Nanobody Substitutions Against a Sphingomonas Phage Tail Assembly Protein

A valine on a helix near the target's C-terminus is the landmark of this site, ringed by hydrophobic side chains of the starting nanobody. The target is a phage tail assembly protein from Sphingomonas, possibly just one domain of it. All structures and outcomes here are computed, and none has experimental support.

Target sequence: MADQNDSTATTARLFSDFTLDAPIRIGDKIVQEAGTKIQVRRPSAGELRGIDISAVISRCDYAQIEKLAPRLTNPVLHKEYVAAMDPADFVQLGGEIVDFLLPKAVKQAASQSA

Starting nanobody: QVQLVETGGGLVQAGGSLRLSCAASGNTSDVVAIGWFRQAPGKQRELVAAINSVSTTYYADSVKGRFTISRDNTKGSVYLQMNSLKPEDTAVYYCAALTLRDGEFVYAYWGRGTQVTVSS

Backbone model:
């Protein structure tokens, strides 16, 4: 059974995911266990409000990813969780967000330059 | 100001490979990504692949699985490895730097291009 519904010539994924390799700890408490699958949603225009989009797309800027994560993740990765997560898991989170934004930026600019 | 110089073009048989290089110099602080474009005679210029400073990539469907974009941060160079080349890949290839200006993404800097010709 296909999970995707291809209604256009270009299929855009609305969600991606990654699995935490390390637990997220706040003080003595584990707030997210290792092995938790984090779903990441494609951002809407409203969810990008207040975000330096070029910093996200160009270099996966930490401060911008920290702001975006609570808006886009399920289970929610709160700002303080992002600050406490393993660096390798942070890189995966940032990569999923950039993957949603980079294709549109590079393609739209290409159409305008043609 | 950013200067971009392409090298590595040439003539190759179908099924062959070429590696293009894009050397970037100048102040790249406002560069969001580097893209490779191509333009065949009589056709519009099209985006082929793009890469940002942390090696997140984009590929056009027509080259996915055959072309690989990469970068060398120590040299400030971006590469396009082109494998399994087909005659329809024949084009002038350009590298271009994507910037954000007044809320708009624009390819503000372009190289002069390098010719790739795939025969038979």
């Amino acid at each position: 059974m296909a999970d995707q519904n291809d209604s256009t010539a270009t299929t855009a994924r609305l969600f991606s995911d990654f699995t935490l390799d390390a637990p997220i700890r706040i003080g003595d408490k584990i707030v997210q266990e290792a092995g938790t699958k984090i779903q990441v949603r494609r951002p809407s225009a409203g969810e990008l409000r207040g975000i330096d989009i070029s910093a996200v797309i160009s270099r996966c800027d930490y401060a911008q990813i920290e702001k975006l994560a609570p808006r886009l993740t399920n289970p929610v990765l709160h700002k303080e969780y992002v600050a406490a997560m393993d660096p390798a898991d942070f890189v995966q989170l940032g990569g999923e967000i950039v993957d949603f934004l980079l294709p549109k930026a590079v393609k739209q600019a290409a159409s305008q330059s043609a | 100001q950013v200067q971009l110089v392409e090298t590595g073009g040439g003539l190759v048989q179908a099924g062959g490979s070429l590696r293009l290089s894009c050397a970037a110099s100048g102040n790249t602080s406002d560069v969001v990504a580097i893209g490779w474009f191509r333009q065949a005679p009589g056709k519009q210029r099209e985006l082929v692949a793009a890469i940002n400073s942390v090696s997140t990539t984009y590929y056009a469907d027509s080259v996915k699985g055959r072309f690989t974009i990469s970068r060398d941060n120590t040299k400030g160079s971006v590469y396009l490895q082109m494998n399994s080349l087909k005659p329809e890949d024949t084009a002038v290839y350009y590298c271009a730097a994507l910037t954000l200006r007044d809320g708009e993404f624009v390819y503000a800097y372009w190289g002069r291009g390098t010719q790739v010709t795939v025969s038979s």

Numbering is sequential along each chain, without antibody conventions. The landmark is target V106, in a largely nonpolar stretch from G95 to A110. The nanobody also reaches a second patch, target S54 to R59. Substitutions always refer to the binder, and the starting design is the first running best.

1. A50→L/T56→W/Y107→L in the binding region is predicted to disfavor binding. In CDR2, binder L50 adds target L102 to its contact with V106, while W56 spreads along that helix and hydrogen-bonds to the target's G95 backbone. In CDR3, binder L107 lacks the tyrosine's hydrogen bond to the target's V106 backbone. Binder F37 and L47 also lose target A110, and binder Y58 loses target V106, so the added bulk may displace the helix.

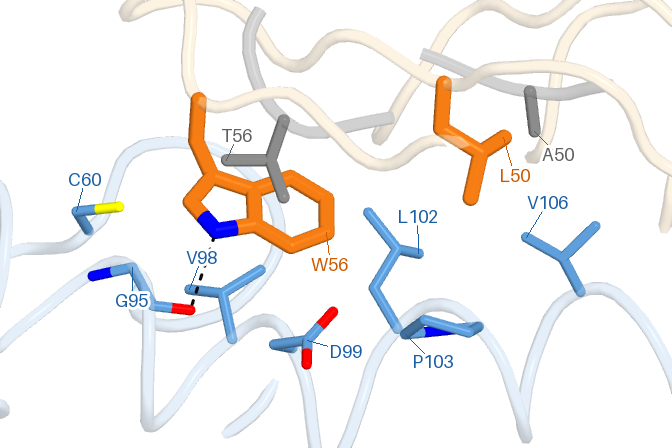
T56→W and A50→L near target G95, L102 and V106, with old side chains gray, new ones orange and target residues blue. Only one of the repeated predictions is pictured each time, with dashes for its possible hydrogen bonds; only those that persist from model to model count as bonds in the text.

2. With V54→F, predicted binding goes down. This CDR2 position gives up target R59 and meets target C60 and V91 instead. The ring seems to overshoot a contact that valine fits.

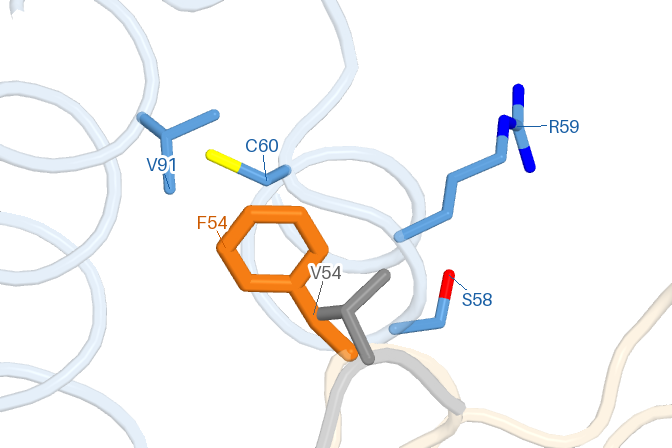
V54→F beside target R59, C60 and V91.

3. For T56→I/L98→G/Y107→W, expected affinity falls far below the running best. No reliable complex emerges, so only the old contacts can guide us. Binder T56 lies against target V98 and L102, and binder L98 against target A105 and V106. Glycine strips away the latter side chain while tryptophan enlarges position 107, but the effects cannot be separated.

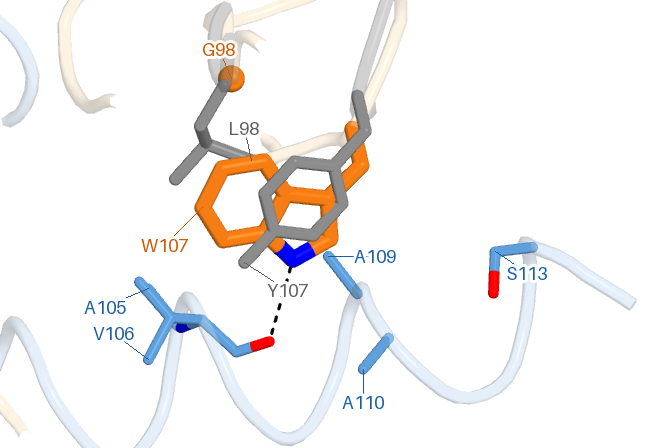
Y107→W and L98→G near target A105, V106, A109 and A110.

4. Modelling F105→Y/V106→A suggests poorer binding. In CDR3, binder Y105 gains a hydrogen bond to the target's S54 backbone but abandons the phenylalanine's contacts with target I57 and A105. Binder position 106 only grazes target A109 either way, making the lost nonpolar packing the likelier cause.

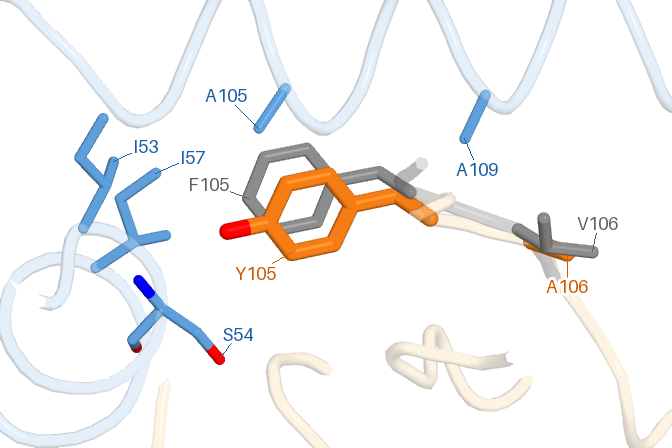
F105→Y and V106→A near target S54, I57, A105 and A109.

5. V32→T/V106→W has a roughly neutral influence on predicted binding. In CDR1, binder T32 keeps the valine's contacts with target I57 and S58, and its hydroxyl hydrogen-bonds to target S54. Binder W106 merely brushes the helix end. Both substitutions appear tolerated, but the running best stays.

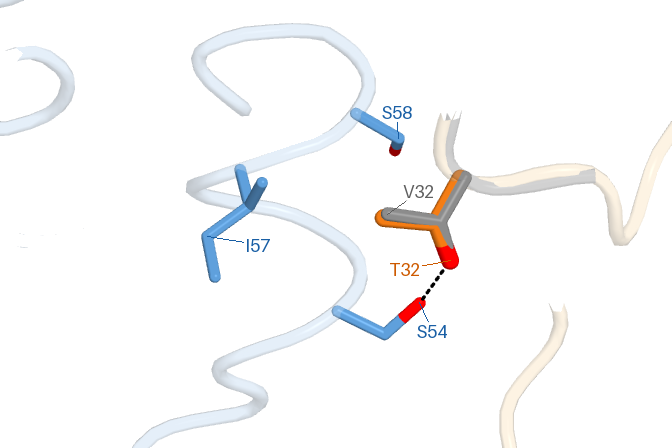
V32→T beside target S54, I57 and S58.

6. With F105→L/Y107→Q, computed binding drops sharply. The complex cannot be placed with confidence. Two binder rings go at once, one from target I57 and A105, the other from target A109 and A110. A smaller leucine and a polar glutamine probably cover these surfaces poorly.

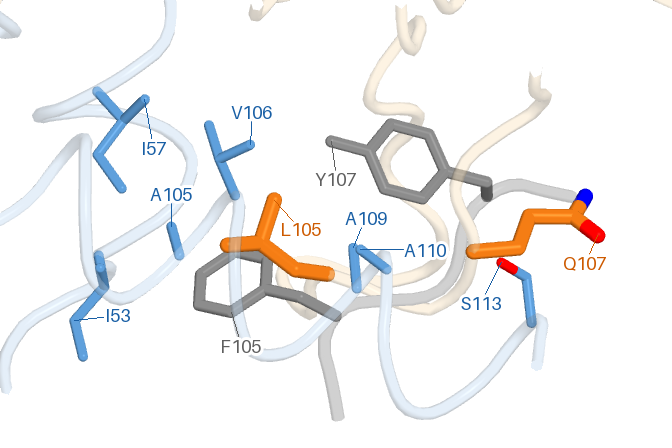
F105→L and Y107→Q near target I57, A105, A109 and A110.

7. For F105→Y/Y107→L, predicted affinity declines steeply from the running best. There is no dependable structure to inspect. Binder Y105 loses nonpolar contacts in candidate 4, and binder L107 loses a hydrogen bond in candidate 1. Together they may loosen CDR3 at two points.

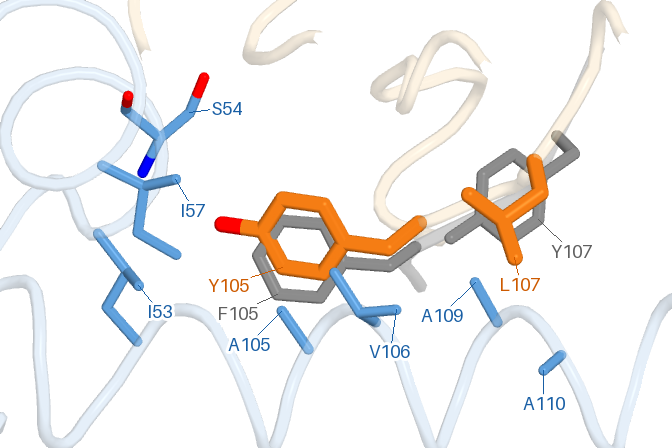
F105→Y and Y107→L near target S54, I57, V106 and A110.

8. Modelling V32→W/L98→Y suggests much poorer binding. The binding mode becomes uncertain. Binder V32 already nestles against target S54, I57 and S58, and binder L98 against target A105 and V106, so large rings may have too little room.

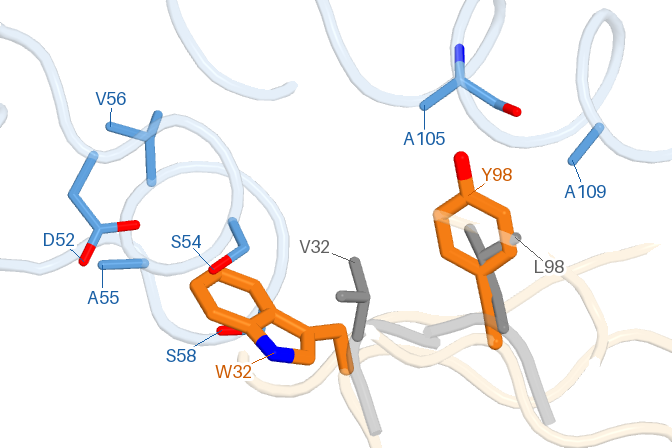
L98→Y and V32→W, laid onto the earlier pose, near target S54, S58, A105 and A109.

9. L98→K is predicted to disfavor binding strongly. This single CDR3 substitution leaves no credible pose. Leucine faces the nonpolar target A105 and V106, which offer nothing to compensate a buried positive charge, a plausible reason for the loss.

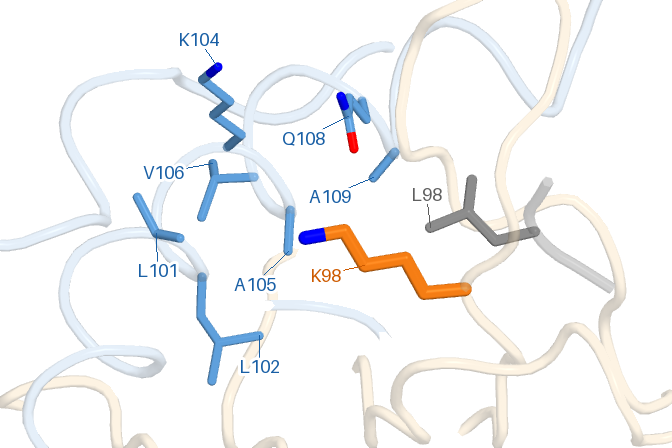
L98→K near target L102, A105 and V106.

10. With T56→D/T57→I/Y58→K, expected binding goes far down. Its contacts cannot be read reliably. The substitutions put a charge where binder T56 meets target V98 and L102, and remove the binder ring lying across target P103, V106 and K107. The new lysine might also repel target K107, although no cause is isolated.

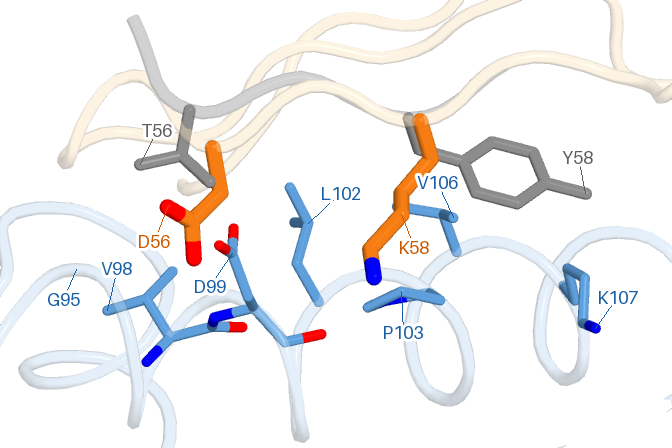
Y58→K and T56→D, laid onto the earlier pose, near target V98, L102, P103 and K107.

11. For N52→R, computed affinity falls well short of the running best. No convincing arrangement is found. Binder N52, in CDR2, hydrogen-bonds to the target's I57 backbone and rests against target S58. Arginine is probably too long to reproduce that close fit.

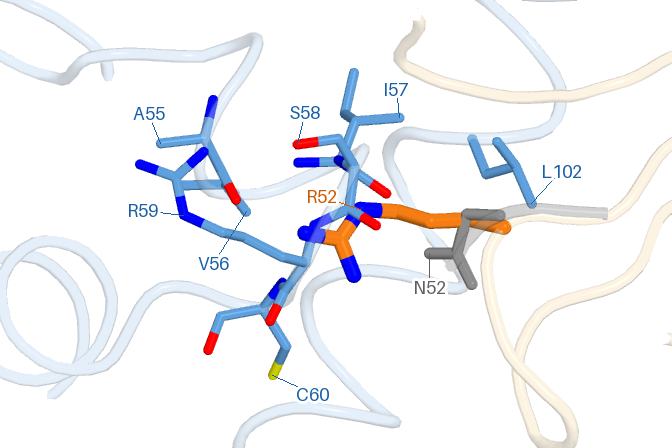
N52→R, laid onto the earlier pose, near target I57, S58 and R59.

12. Modelling A50→V/E104→L suggests weaker binding. Binder V50 still touches target V106, but binder L98 no longer does. In CDR3, binder L104 loses the glutamate's faint contact with target Q112. Even a modest enlargement at position 50 may crowd the landmark valine.

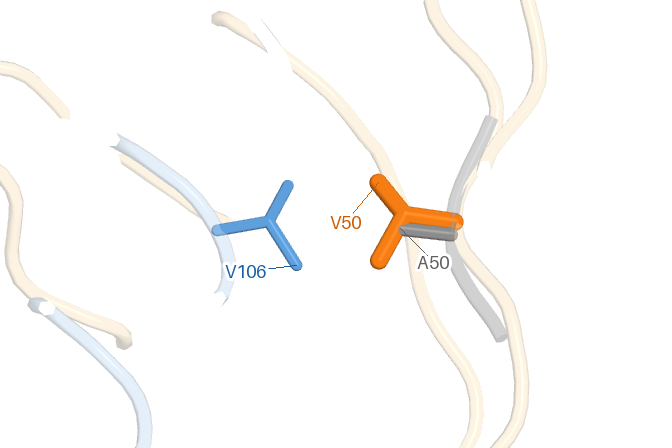
A50→V beside target V106.

13. A50→F/N52→H/E104→Q is expected to weigh heavily against binding. The model settles on no trustworthy complex. Phenylalanine adds bulk opposite target V106, and histidine replaces the amide that bonds to the target's I57 backbone. Either could be responsible, while binder position 104 is peripheral.

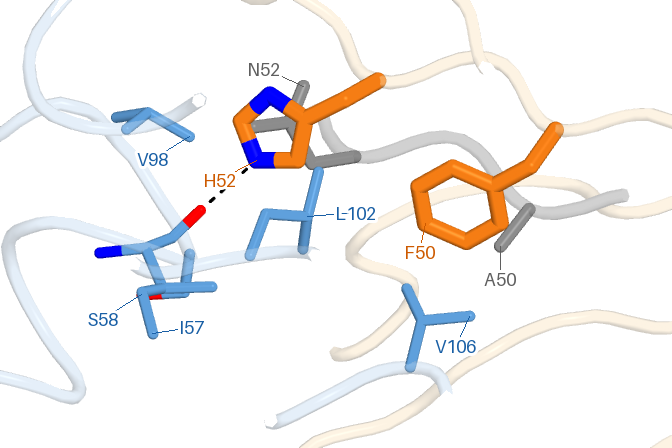
N52→H and A50→F near target I57, S58 and V106.

14. With T56→N, predicted binding goes up. Binder N56 keeps target V98 and lets go of target L102, with no new hydrogen bond, so the contacts do not explain the gain. This candidate becomes the running best.

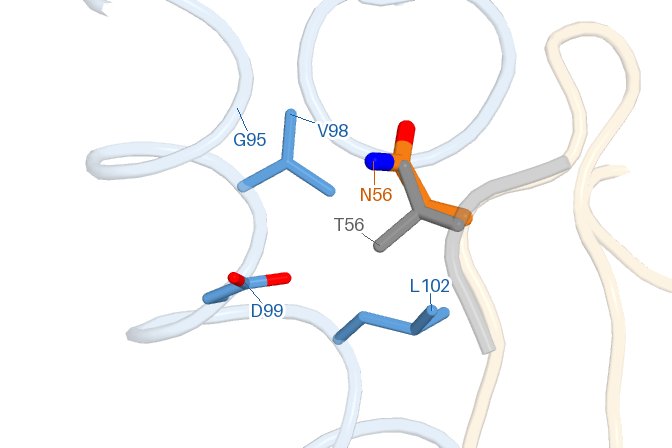
T56→N near target V98, D99 and L102.

15. For T57→A/Y107→F, expected affinity improves on the running best. Binder F107 gives up the hydrogen bond to the target's V106 backbone and packs against that valine instead, keeping target A109 and A110. Binder L98 loses target V106, and binder position 57 still only skims target L102. A purely nonpolar ring plausibly suits this surface, though neither substitution is tested alone. Both are carried forward.

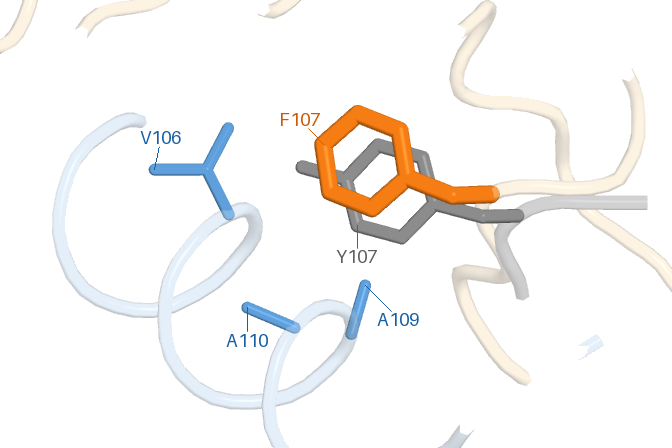
Y107→F against target V106, A109 and A110.

16. Modelling V54→L/F105→N suggests poorer binding. Binder L54 keeps target R59 and adds C60. Binder N105 hydrogen-bonds to target S54 but loses target I57 and A105, while binder N56 gains a bond to target D99. Binder N52 slips off target S58, and binder S53 loses its backbone-to-backbone bond with that serine. The new polar contacts apparently fail to repay these losses.

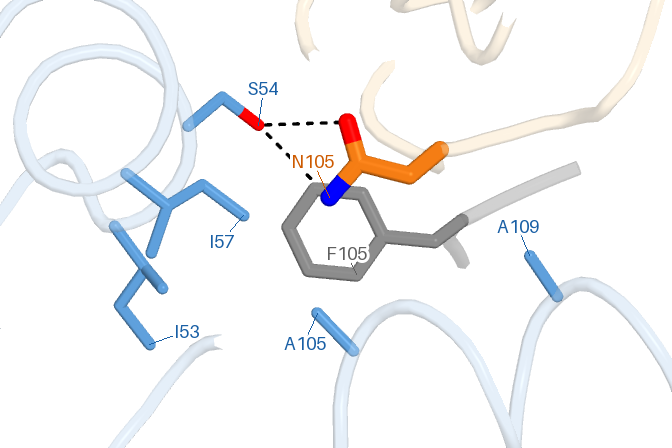
F105→N near target S54, I57 and A105.

17. V32→D/S53→N/T99→I is predicted to favor binding. Binder D32 trades contact with target I57 for a hydrogen bond to target S54, whose hydroxyl suits a carboxylate, and binder L100 regains contact with that serine. In CDR2, binder N53 keeps the backbone-to-backbone bond to target S58 but drops a second bond to it. Binder I99, in CDR3, makes no lasting contact. Credit belongs to the set, since T32 bonds to the same serine in candidate 5 without a gain. All three join the running best.

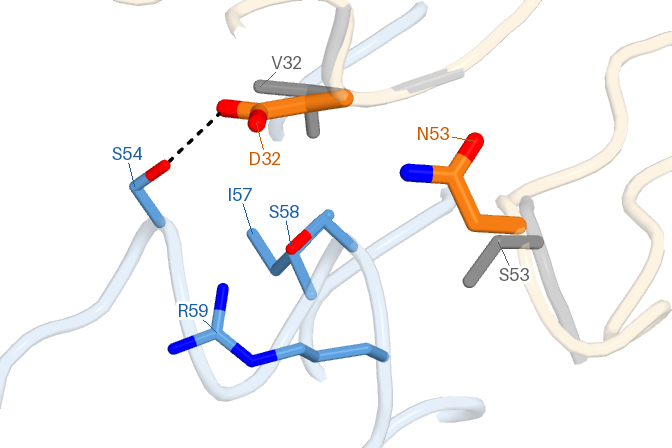
V32→D and S53→N beside target S54, I57 and S58.

18. With N56→Y/F107→L, modelled binding goes down sharply. Binder Y56, like the earlier tryptophan, hydrogen-bonds to the target's G95 backbone. Binder L107 leaves target V106 and A110 and scarcely reaches A109. Binder F37 and L98 pick up target V106 and binder W110 picks up target A110, but binder A50 and L47 lose those respective contacts. The helix seems to shift into a poorer seat.

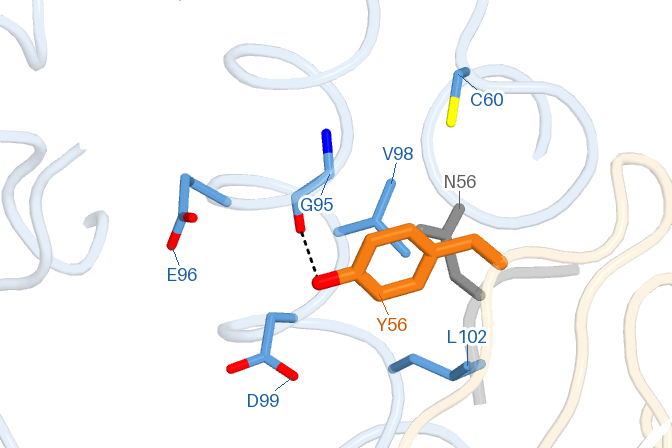
N56→Y near target G95, V98 and D99.

The overall best is candidate 17, carrying V32→D/S53→N/T56→N/T57→A/T99→I/Y107→F. It is predicted to bind far better than the start, with a confidently modelled interface.

Final nanobody: QVQLVETGGGLVQAGGSLRLSCAASGNTSDVDAIGWFRQAPGKQRELVAAINNVSNAYYADSVKGRFTISRDNTKGSVYLQMNSLKPEDTAVYYCAALILRDGEFVFAYWGRGTQVTVSS

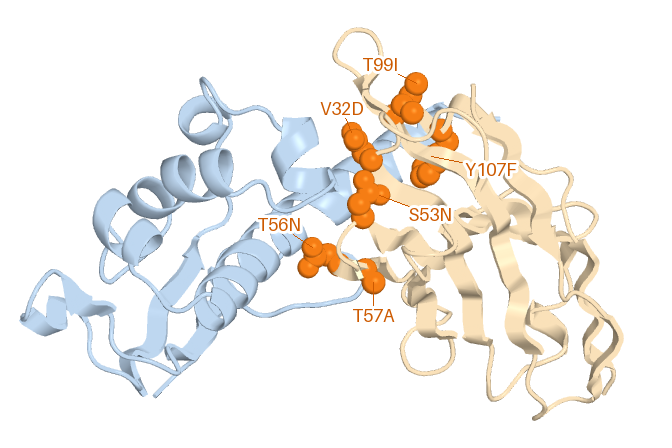
The final complex, with the target pale blue, the binder pale orange and side chains that differ from the start as orange spheres.

The predictions favor a close nonpolar fit around target V106 and A110, supplied by binder framework residues F37 and L47, a small A50, and the rings of Y58 and F107. Binder F105 bridges target I57 and A105, and every candidate replacing it fares worse. At the second patch they favor compact polar groups on the binder: D32 for target S54, N52 for the target's I57 backbone, and the backbone of residue 53 for target S58. Valine suits binder position 54, beside target R59, and asparagine suits position 56, beside target V98.

They disfavor lysine at binder position 98, arginine at 52 and phenylalanine at 54, each tested alone. On evidence from combined substitutions, they also argue against enlarging binder position 50, placing large rings at 32, 56 or 98, and giving up the aromatic side chains at 105 and 107, even when a new hydrogen bond appears in exchange.